A binder for this Gcp-like domain-containing protein from Campylobacterota has to cover a helical surface rich in leucine, isoleucine and methionine while accommodating the charged side chains around it. Structures and outcomes here all come from computation, and experiments might show different effects on binding.

Target sequence: MQNPSHSCQLLVISIATPLLVGIYRNGVLVETISSEKKTSEILLPIIMDALEQYPVESIIYTRSPGSYMAIKLTYIMLKTIEIVRDIPCYGCSGFTLNDGQPIKAIGNLYFIKEKETIITKKYEQPPLTTFRLPQRIHDLELDEESTPEYLLPAV

Starting binder, an 80-residue minibinder: MKFRNELEKLLFEVLFEQIAEILEIMLGKDPNPKEQKKKIKAVSKAVREVFFEDYGEDEELEEEIERALRERFRRYRRRR

Here is the predicted structure of the unmutated complex.
Amino acid sequence: MQNPSHSCQLLVISIATPLLVGIYRNGVLVETISSEKKTSEILLPIIMDALEQYPVESIIYTRSPGSYMAIKLTYIMLKTIEIVRDIPCYGCSGFTLNDGQPIKAIGNLYFIKEKETIITKKYEQPPLTTFRLPQRIHDLELDEESTPEYLLPAV
Amino acid sequence: MKFRNELEKLLFEVLFEQIAEILEIMLGKDPNPKEQKKKIKAVSKAVREVFFEDYGEDEELEEEIERALRERFRRYRRRR
């Protein structure tokens, strides 16, 4: 019996270590990939292997907050794939993937979401922050834009 | 392509090598050179928009990026 829908999606959480990549079939998580290696070293092989194994129709990534350079490198990799293979990329907030916990900015500075505002705060010790791949991709709210979002204030 | 400082030079070396690798893997056996050129040009525009946003829209910069990507893409194909 044929399955009438074979849609696959990727979710890339590259704003923290470990790097997490989720593979979703018909919106449900079917494979988890985790790596302590630098995103610049391992993300491309992970995505290429996934594209070879699954009929990926879209890729979602954490477009904010985090290291802006790391986010831009992730985005351009996914945008290149989108342009070449017609696989759209979408962005989401990292706060939807770690229960609203702090997200590392630089050094001991962290992004904190307070209601509708994102601020930065210094921590003397690293705060608890744990990213998780949701079981259902459609529970994830996508941002209107897919481009990297810069959140550090001008000084 | 001229670089304004060492950080910009390092960024371009890493960035262009990664993009060229993606292009080689995904476009390298595309039999349609017109589509290949079109896609490299679109990627070059995306690179300008993301990494050179301070320059605004700049067609000469996009052409320089495109030439740099084509040169690296061609190098990957010859090494194979």
């Amino acid at each position: 019996m044929q399955n009438p829908s074979h849609s696959c999606q990727l979710l890339v959480i590259s704003i923290a270590t470990p790097l997490l990549v989720g593979i979703y079939r018909n919106g449900v998580l079917v494979e988890t990939i985790s790596s302590e290696k630098k995103t610049s070293e391992i993300l491309l092989p992970i995505i290429m292997d996934a594209l070879e194994q699954y009929p990926v129709e879209s890729i979602i990534y954490t477009r904010s907050p985090g290291s802006y350079m790391a986010i831009k490198l992730t985005y351009i990799m996914l945008k290149t794939i989108e342009i070449v293979r017609d696989i759209p990329c979408y962005g989401c907030s990292g706060f939807t993937l770690n229960d609203g916990q702090p997200i590392k900015a630089i050094g001991n500075l962290y992004f904190i979401k307070e209601k509708e505002t994102i601020i930065t705060k210094k921590y003397e010790q690293p705060p608890l922050t744990t990213f998780r791949l949701p079981q259902r991709i459609h529970d994830l709210e996508l941002d209107e834009e897919s481009t990297p979002e810069y959140l550090l204030p001008a000084v | 392509m001229k670089f304004r400082n060492e950080l910009e030079k390092l960024l371009f070396e890493v960035l262009f090598e990664q993009i060229a690798e993606i292009l080689e893997i995904m476009l390298g056996k595309d039999p349609n050179p017109k589509e290949q050129k079109k896609k490299i040009k679109a990627v070059s525009k995306a690179v300008r928009e993301v990494f050179f946003e301070d320059y605004g829209e700049d067609e000469e910069l996009e052409e320089e990026i495109e030439r740099a990507l084509r040169e690296r893409f061609r190098r990957y194909r010859r090494r194979r």

The binder meets the target with its first two helices. Each candidate carries mutations in the binder and is compared with the parent, the best design up to that point.

## Candidate 1

The mutation p.Leu15Ile alters a first-helix leucine that only grazes target Leu73 and Ile76. Predicted binding is stronger, and this becomes the parent. Ile15 touches the same pair just as lightly, while binder Ile22 gains target Ile81. The branched side chain may seat the helix better, though its own contacts do not explain the gain.

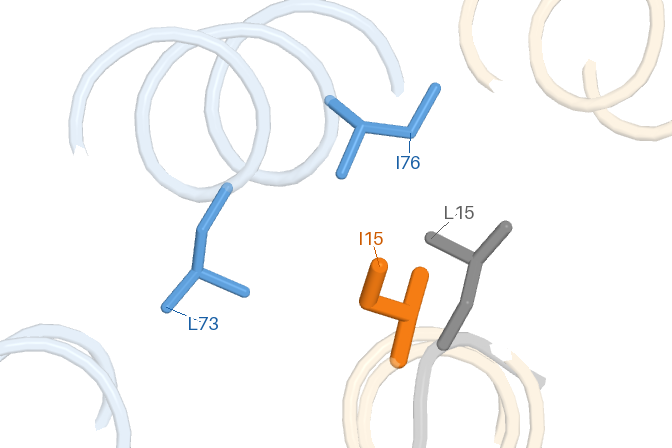
The p.Leu15Ile site beside target Leu73 and Ile76, with the old side chain gray, the new one orange and target residues blue. Throughout, dashed lines are the polar contacts of just the one model drawn; the text goes by what most predictions agree on, which may be fewer bonds.

## Candidate 2

Here p.Val14Ile accompanies p.Met26Glu. Val14 brushes target Ser40, and Met26 lies against target Met48, Ile81, Val84 and Arg85. The pair is expected to help, and both are carried forward.

Ile14 adds a light touch on target Leu73. Glu26 gives up target Ile81 but keeps the other contacts and forms a salt bridge with Arg85, despite the like charge of target Glu52 nearby. That bridge plausibly contributes, although the two mutations cannot be separated here.

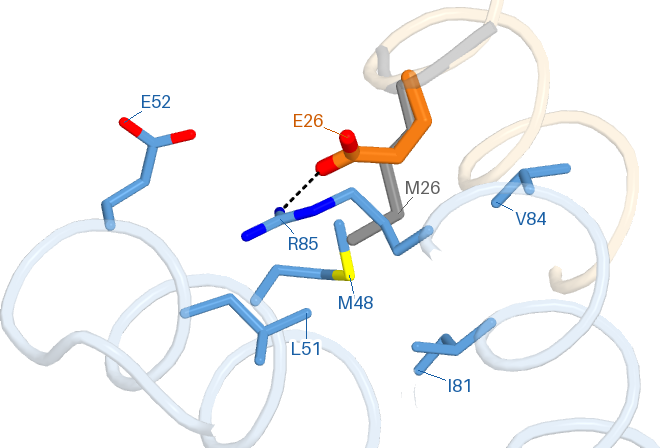
The p.Met26Glu site with target Met48, Glu52, Val84 and Arg85.

## Candidate 3

This candidate combines p.Ala42Arg, where a second-helix alanine rests on target Ile83, with p.Arg70Leu, at a third-helix position that makes no lasting target contact. Predicted binding strengthens, so the parent takes both.

Arg42 still rests on target Ile83, and Leu70 stays off the interface. Binder Val50 gains target Lys72 and Pro148, and binder Glu53 now packs against target Tyr68. The second helix may settle more closely, but neither mutation can be credited alone.

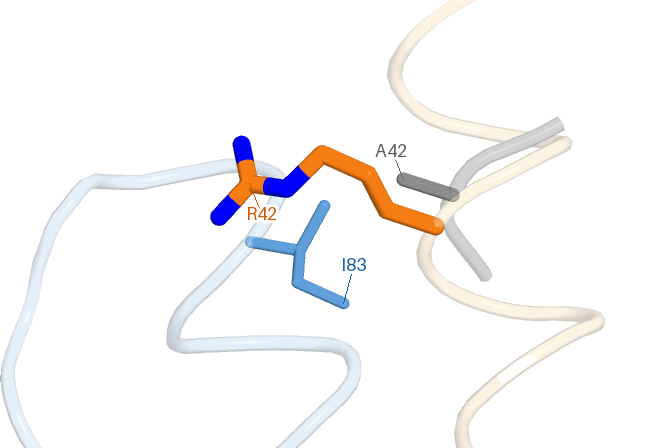
The p.Ala42Arg site next to target Ile83.

## Candidate 4

The mutations p.Ile14Ser and p.Leu23Met replace marginal contacts: Ile14 with target Ser40, and Leu23 with target Thr80 and Val84. Together they are expected to hurt. Neither new residue holds a contact, and binder Ile19 and Val50 both lose target Ile76. Even peripheral side chains may help position the helices.

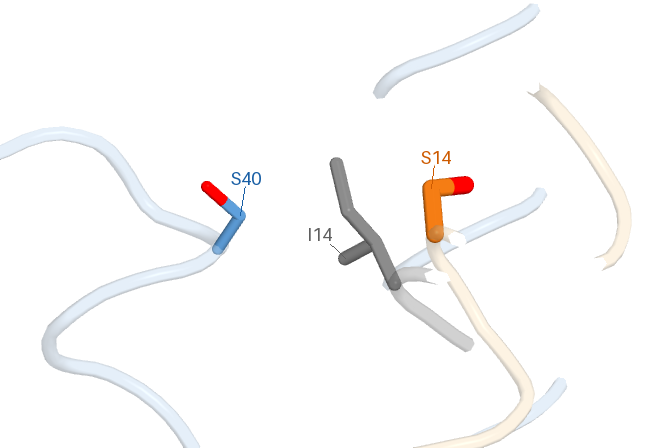
The p.Ile14Ser site near target Ser40.

## Candidate 5

In p.Lys39Arg, the original second-helix lysine leans on target Ile83. Predicted binding is essentially unchanged, and the parent keeps Lys39. Arg39 retains the packing, hydrogen-bonds to the backbone of target Ile83 and Val84, and forms a salt bridge with target Asp86. These bonds may only repay the cost of displacing water and ordering a flexible side chain.

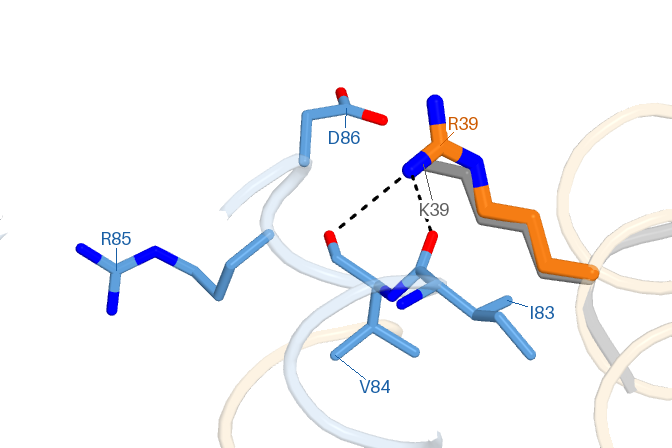
The p.Lys39Arg site with target Ile83, Val84, Arg85 and Asp86.

## Candidate 6

Next, p.Ile22Val is paired with p.Glu26Arg. Ile22 sits among target Leu44, Met77, Thr80 and Ile81, while Glu26 bridges to target Arg85. Predicted binding is much weaker.

The shorter Val22 loses target Met77. Arg26 finds a salt bridge with target Glu52 but puts a positive charge beside target Arg85. Reduced packing, repulsion or both could be responsible.

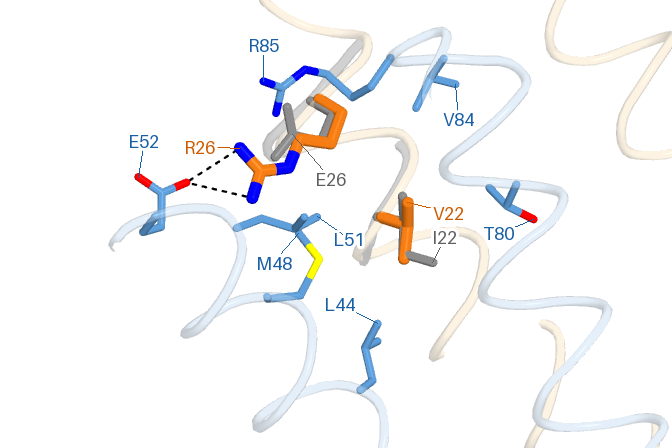
The p.Ile22Val and p.Glu26Arg sites with target Leu44, Glu52, Thr80 and Arg85.

## Candidate 7

The mutations are p.Gln18His and p.Ala46Gly. Gln18 hydrogen-bonds to the backbone of target Ser40 and lies on target Leu44, while Ala46 just reaches target Lys79. This combination is expected to hurt badly.

His18 keeps the hydrogen bond and extends its packing to target Ser40, Leu73 and Met77. Gly46 makes no stable contact, and binder Glu53 loses its hydrogen bond to target Tyr68. Glycine may loosen the second helix, or the histidine ring may fit poorly despite touching more.

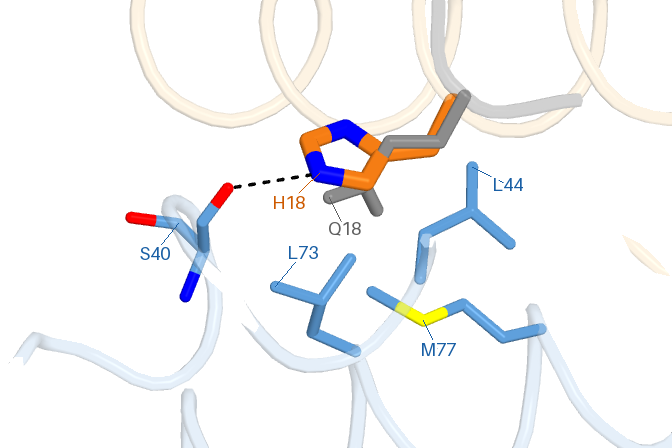
The p.Gln18His site among target Ser40, Leu44, Leu73 and Met77.

## Candidate 8

On its own, p.Glu26Phe replaces the glutamate that packs against target Met48, Val84 and Arg85 and pairs with the arginine's charge. The result is far weaker predicted binding. Phe26 keeps those packing partners and adds target Leu51, but cannot form the salt bridge. Extra nonpolar contact apparently does not make up for the lost charge pairing.

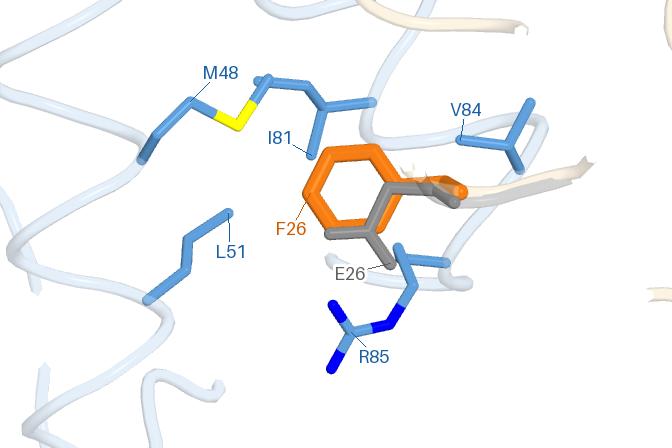
The p.Glu26Phe site with target Met48, Leu51, Val84 and Arg85.

## Candidate 9

This candidate carries p.Ile14Leu and p.Ile15Phe. In the parent, Ile14 skims target Ser40, and Ile15 is now firmly against target Leu73 and Ile76. Predicted binding weakens.

Leu14 makes fuller contact with target Ser40, while Phe15 trades target Ile76 for Lys72. Binder Gln18, Ile25 and Phe51 each lose a packing partner, suggesting that the new shapes disturb the surrounding fit.

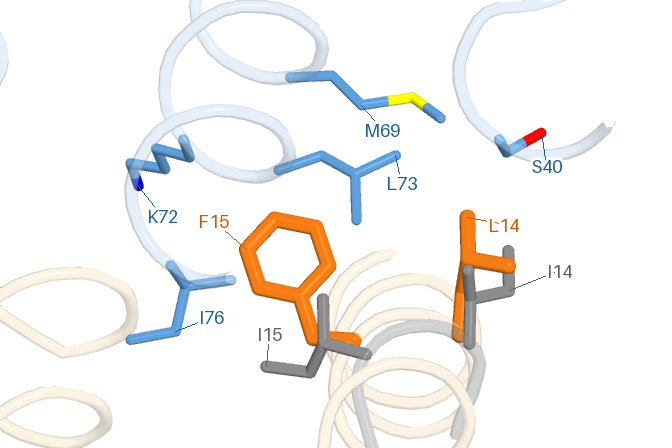
The p.Ile14Leu and p.Ile15Phe sites with target Ser40, Lys72, Leu73 and Ile76.

## Candidate 10

Here p.Ile15Thr comes with p.Glu53Lys. Ile15 covers target Leu73 and Ile76. Glu53, on the second helix, hydrogen-bonds to target Tyr68 and forms a salt bridge with target Lys72. The two mutations are expected to hurt.

Thr15 retains only target Ile76, and Lys53 no longer engages the target. A smaller, polar residue on a greasy patch and a reversed charge near a lysine are both plausible causes.

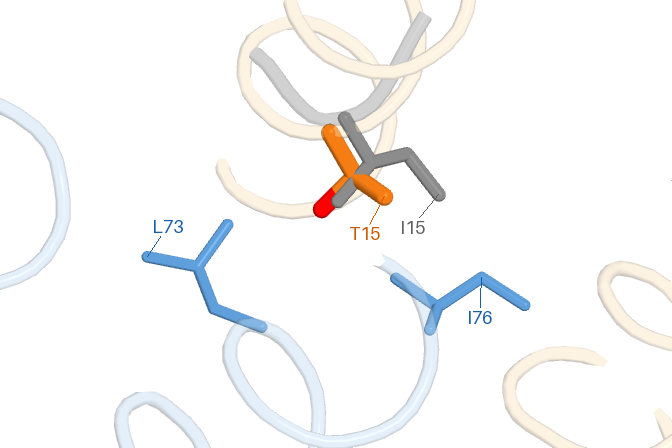
The p.Ile15Thr site beside target Leu73 and Ile76.

## Candidate 11

The pair p.Ile15Met and p.Leu23Lys alters the contact with target Leu73 and Ile76 and the slight one with target Thr80 and Val84, respectively. Predicted binding drops sharply.

Met15 reaches only target Ile76, and Lys23 has no persistent partner. Binder Ile22 also loses target Met77, and binder Glu26 loses target Met48. Two flexible side chains may support the first helix less well than the branched ones they replace.

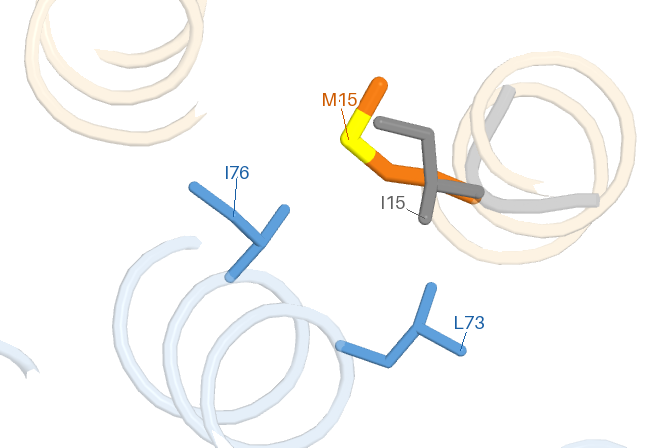
The p.Ile15Met site with target Leu73 and Ile76.

## Candidate 12

With p.Phe51Tyr, a hydroxyl is added to the second-helix ring that lies on target Met69 and Leu73. The mutation is expected to make little difference and is not kept. Tyr51 holds target Met69, loses Leu73 and gains no hydrogen bond to the target, so either ring seems adequate.

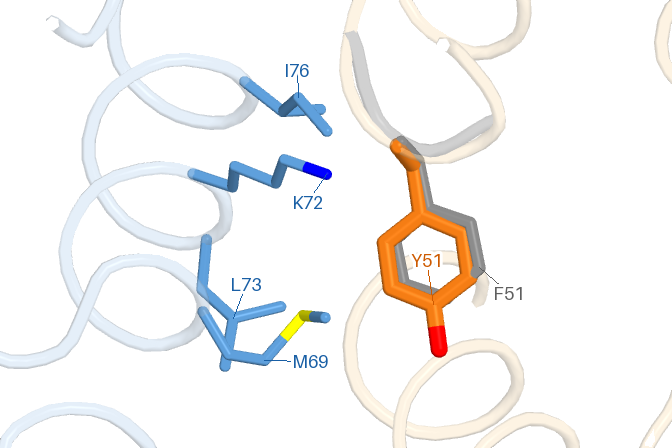
The p.Phe51Tyr site with target Met69, Lys72, Leu73 and Ile76.

## Candidate 13

The reversion p.Glu26Met is combined with p.Val43Ile. Glu26 is the partner of target Arg85, and Val43 sits on target Thr80 and Ile83. Predicted binding is weaker.

Met26 contacts target Met48, Ile81 and Arg85 without a salt bridge, while Ile43 keeps the valine's partners. The missing bridge is the likelier cause, though crowding by Ile43 is not excluded.

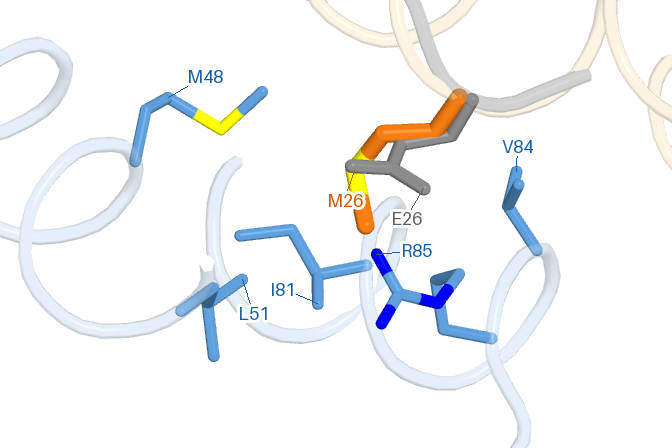
The p.Glu26Met site with target Met48, Ile81, Val84 and Arg85.

## Candidate 14

The mutation p.Leu11Phe enlarges a first-helix residue resting on target Met69. Predicted binding stays about level, and Leu11 remains in the parent. Phe11 reaches target Leu73 as well as Met69, suggesting room for a ring but little reward for it.

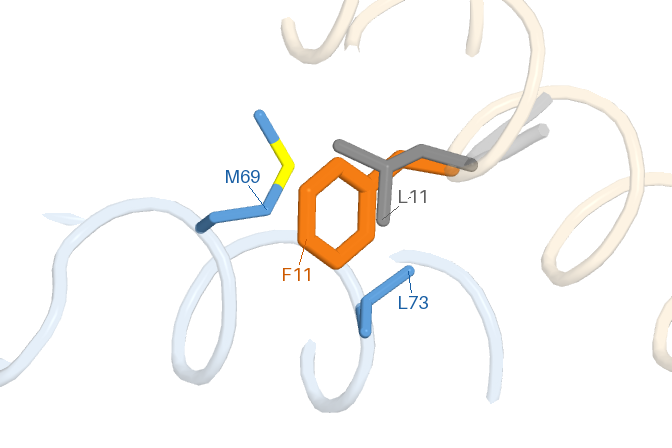
The p.Leu11Phe site beside target Met69 and Leu73.

## Candidate 15

Together, p.Glu26Tyr and p.Glu53Pro replace the glutamates paired with target Arg85 and Lys72, respectively. They are expected to hurt.

Tyr26 preserves the packing on target Met48, Val84 and Arg85, while Pro53 falls out of contact. Both salt bridges disappear, as does the backbone hydrogen bond from binder Val50 to target Lys72. Besides removing a charge, proline may distort the second helix.

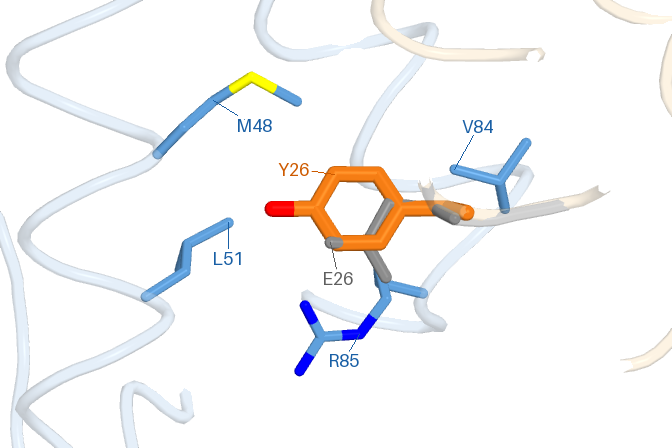
The p.Glu26Tyr site with target Met48, Leu51, Val84 and Arg85.

## Candidate 16

This candidate joins p.Ile15Arg, at the contact with target Leu73 and Ile76, to p.Leu27Phe, where the leucine grazes target Val84. Predicted binding comes out weaker.

Arg15 keeps only target Leu73, and Phe27 touches target Val84 no more firmly than leucine does. A charged side chain probably suits the nonpolar patch poorly, although the ring could share the blame.

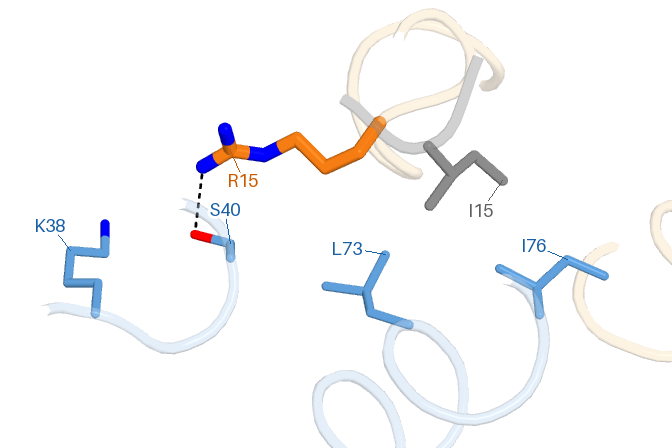
The p.Ile15Arg site with target Lys38, Ser40, Leu73 and Ile76.

## Candidate 17

The single mutation p.Glu26Val shortens the side chain that spans target Met48, Val84 and Arg85. It is expected to hurt.

The binder shifts, placing Val26 against target Leu44, Thr80, Ile81 and Val84. The salt bridge is gone, and binder Gln18 loses its hydrogen bond to target Ser40. This suggests that the glutamate's length and charge help hold the first helix in place.

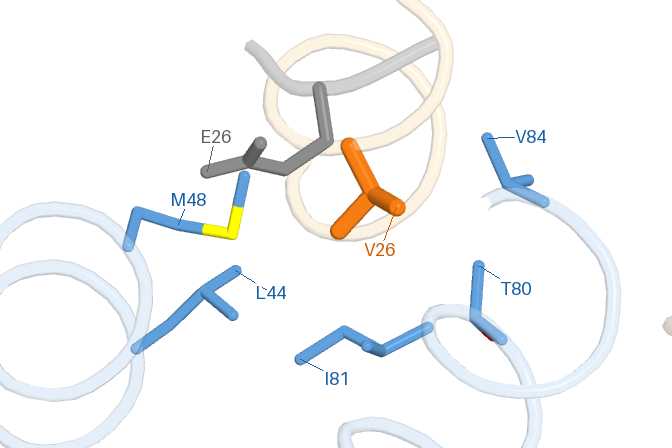
The p.Glu26Val site with target Leu44, Met48, Thr80, Ile81 and Val84, with the old binder overlaid on the new pose.

## Candidate 18

In p.Leu27Thr, the original first-helix leucine has only a glancing contact with target Val84. Predicted binding becomes much weaker.

Thr27 loses that contact, which seems too slight to explain the effect. Binder Val50, Phe51 and Glu53 also lose packing partners, so the leucine may support the arrangement of the helices. Threonine's lower helix propensity could contribute too.

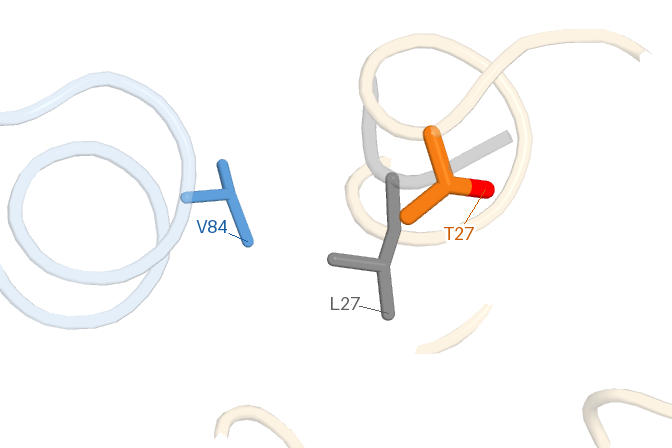
The p.Leu27Thr site near target Val84.

## The resulting design

The best design overall is candidate 3, which carries p.Val14Ile, p.Leu15Ile, p.Met26Glu, p.Ala42Arg and p.Arg70Leu. Its predicted binding is far stronger than that of the starting binder, and its interface is modelled with confidence.

Final sequence: MKFRNELEKLLFEIIFEQIAEILEIELGKDPNPKEQKKKIKRVSKAVREVFFEDYGEDEELEEEIERALLERFRRYRRRR

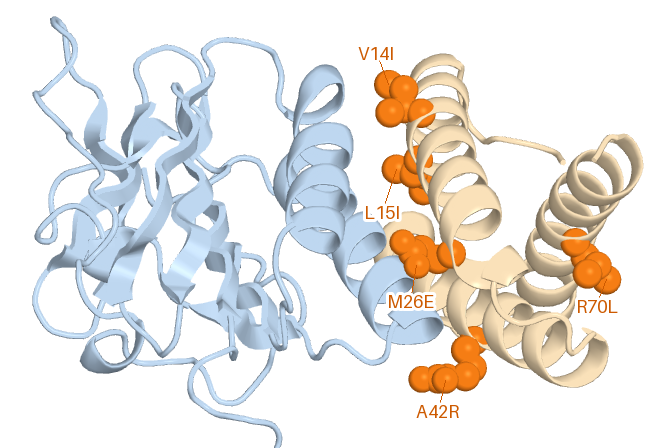
The final complex, with the target pale blue, the binder pale orange and side chains that differ from the start shown as orange spheres.

## What the target wants

The predictions favor a nonpolar core with branched side chains. Binder Ile15 covers target Leu73 and Ile76, Ile22 fits among target Leu44, Met77, Thr80 and Ile81, and binder Val43 and Val50 seat the second helix. Binder position 11 accepts leucine or phenylalanine, position 51 phenylalanine or tyrosine, and position 39 lysine or arginine.

Around that core, the models favor glutamate at binder position 26, facing target Arg85. The best design also has Glu53 against target Tyr68 and Lys72, and Gln18 bonded to the backbone of target Ser40, though these two, like Ile15's neighbor Ile22, are only changed alongside other mutations.

The predictions argue against removing the negative charge at binder position 26 or replacing Leu27 with threonine. With less certainty, because they come from paired mutations, they also disfavor polar, flexible or aromatic residues at position 15, replacing Leu23, and glycine or proline in the second helix. Added contacts alone are no guarantee of stronger predicted binding.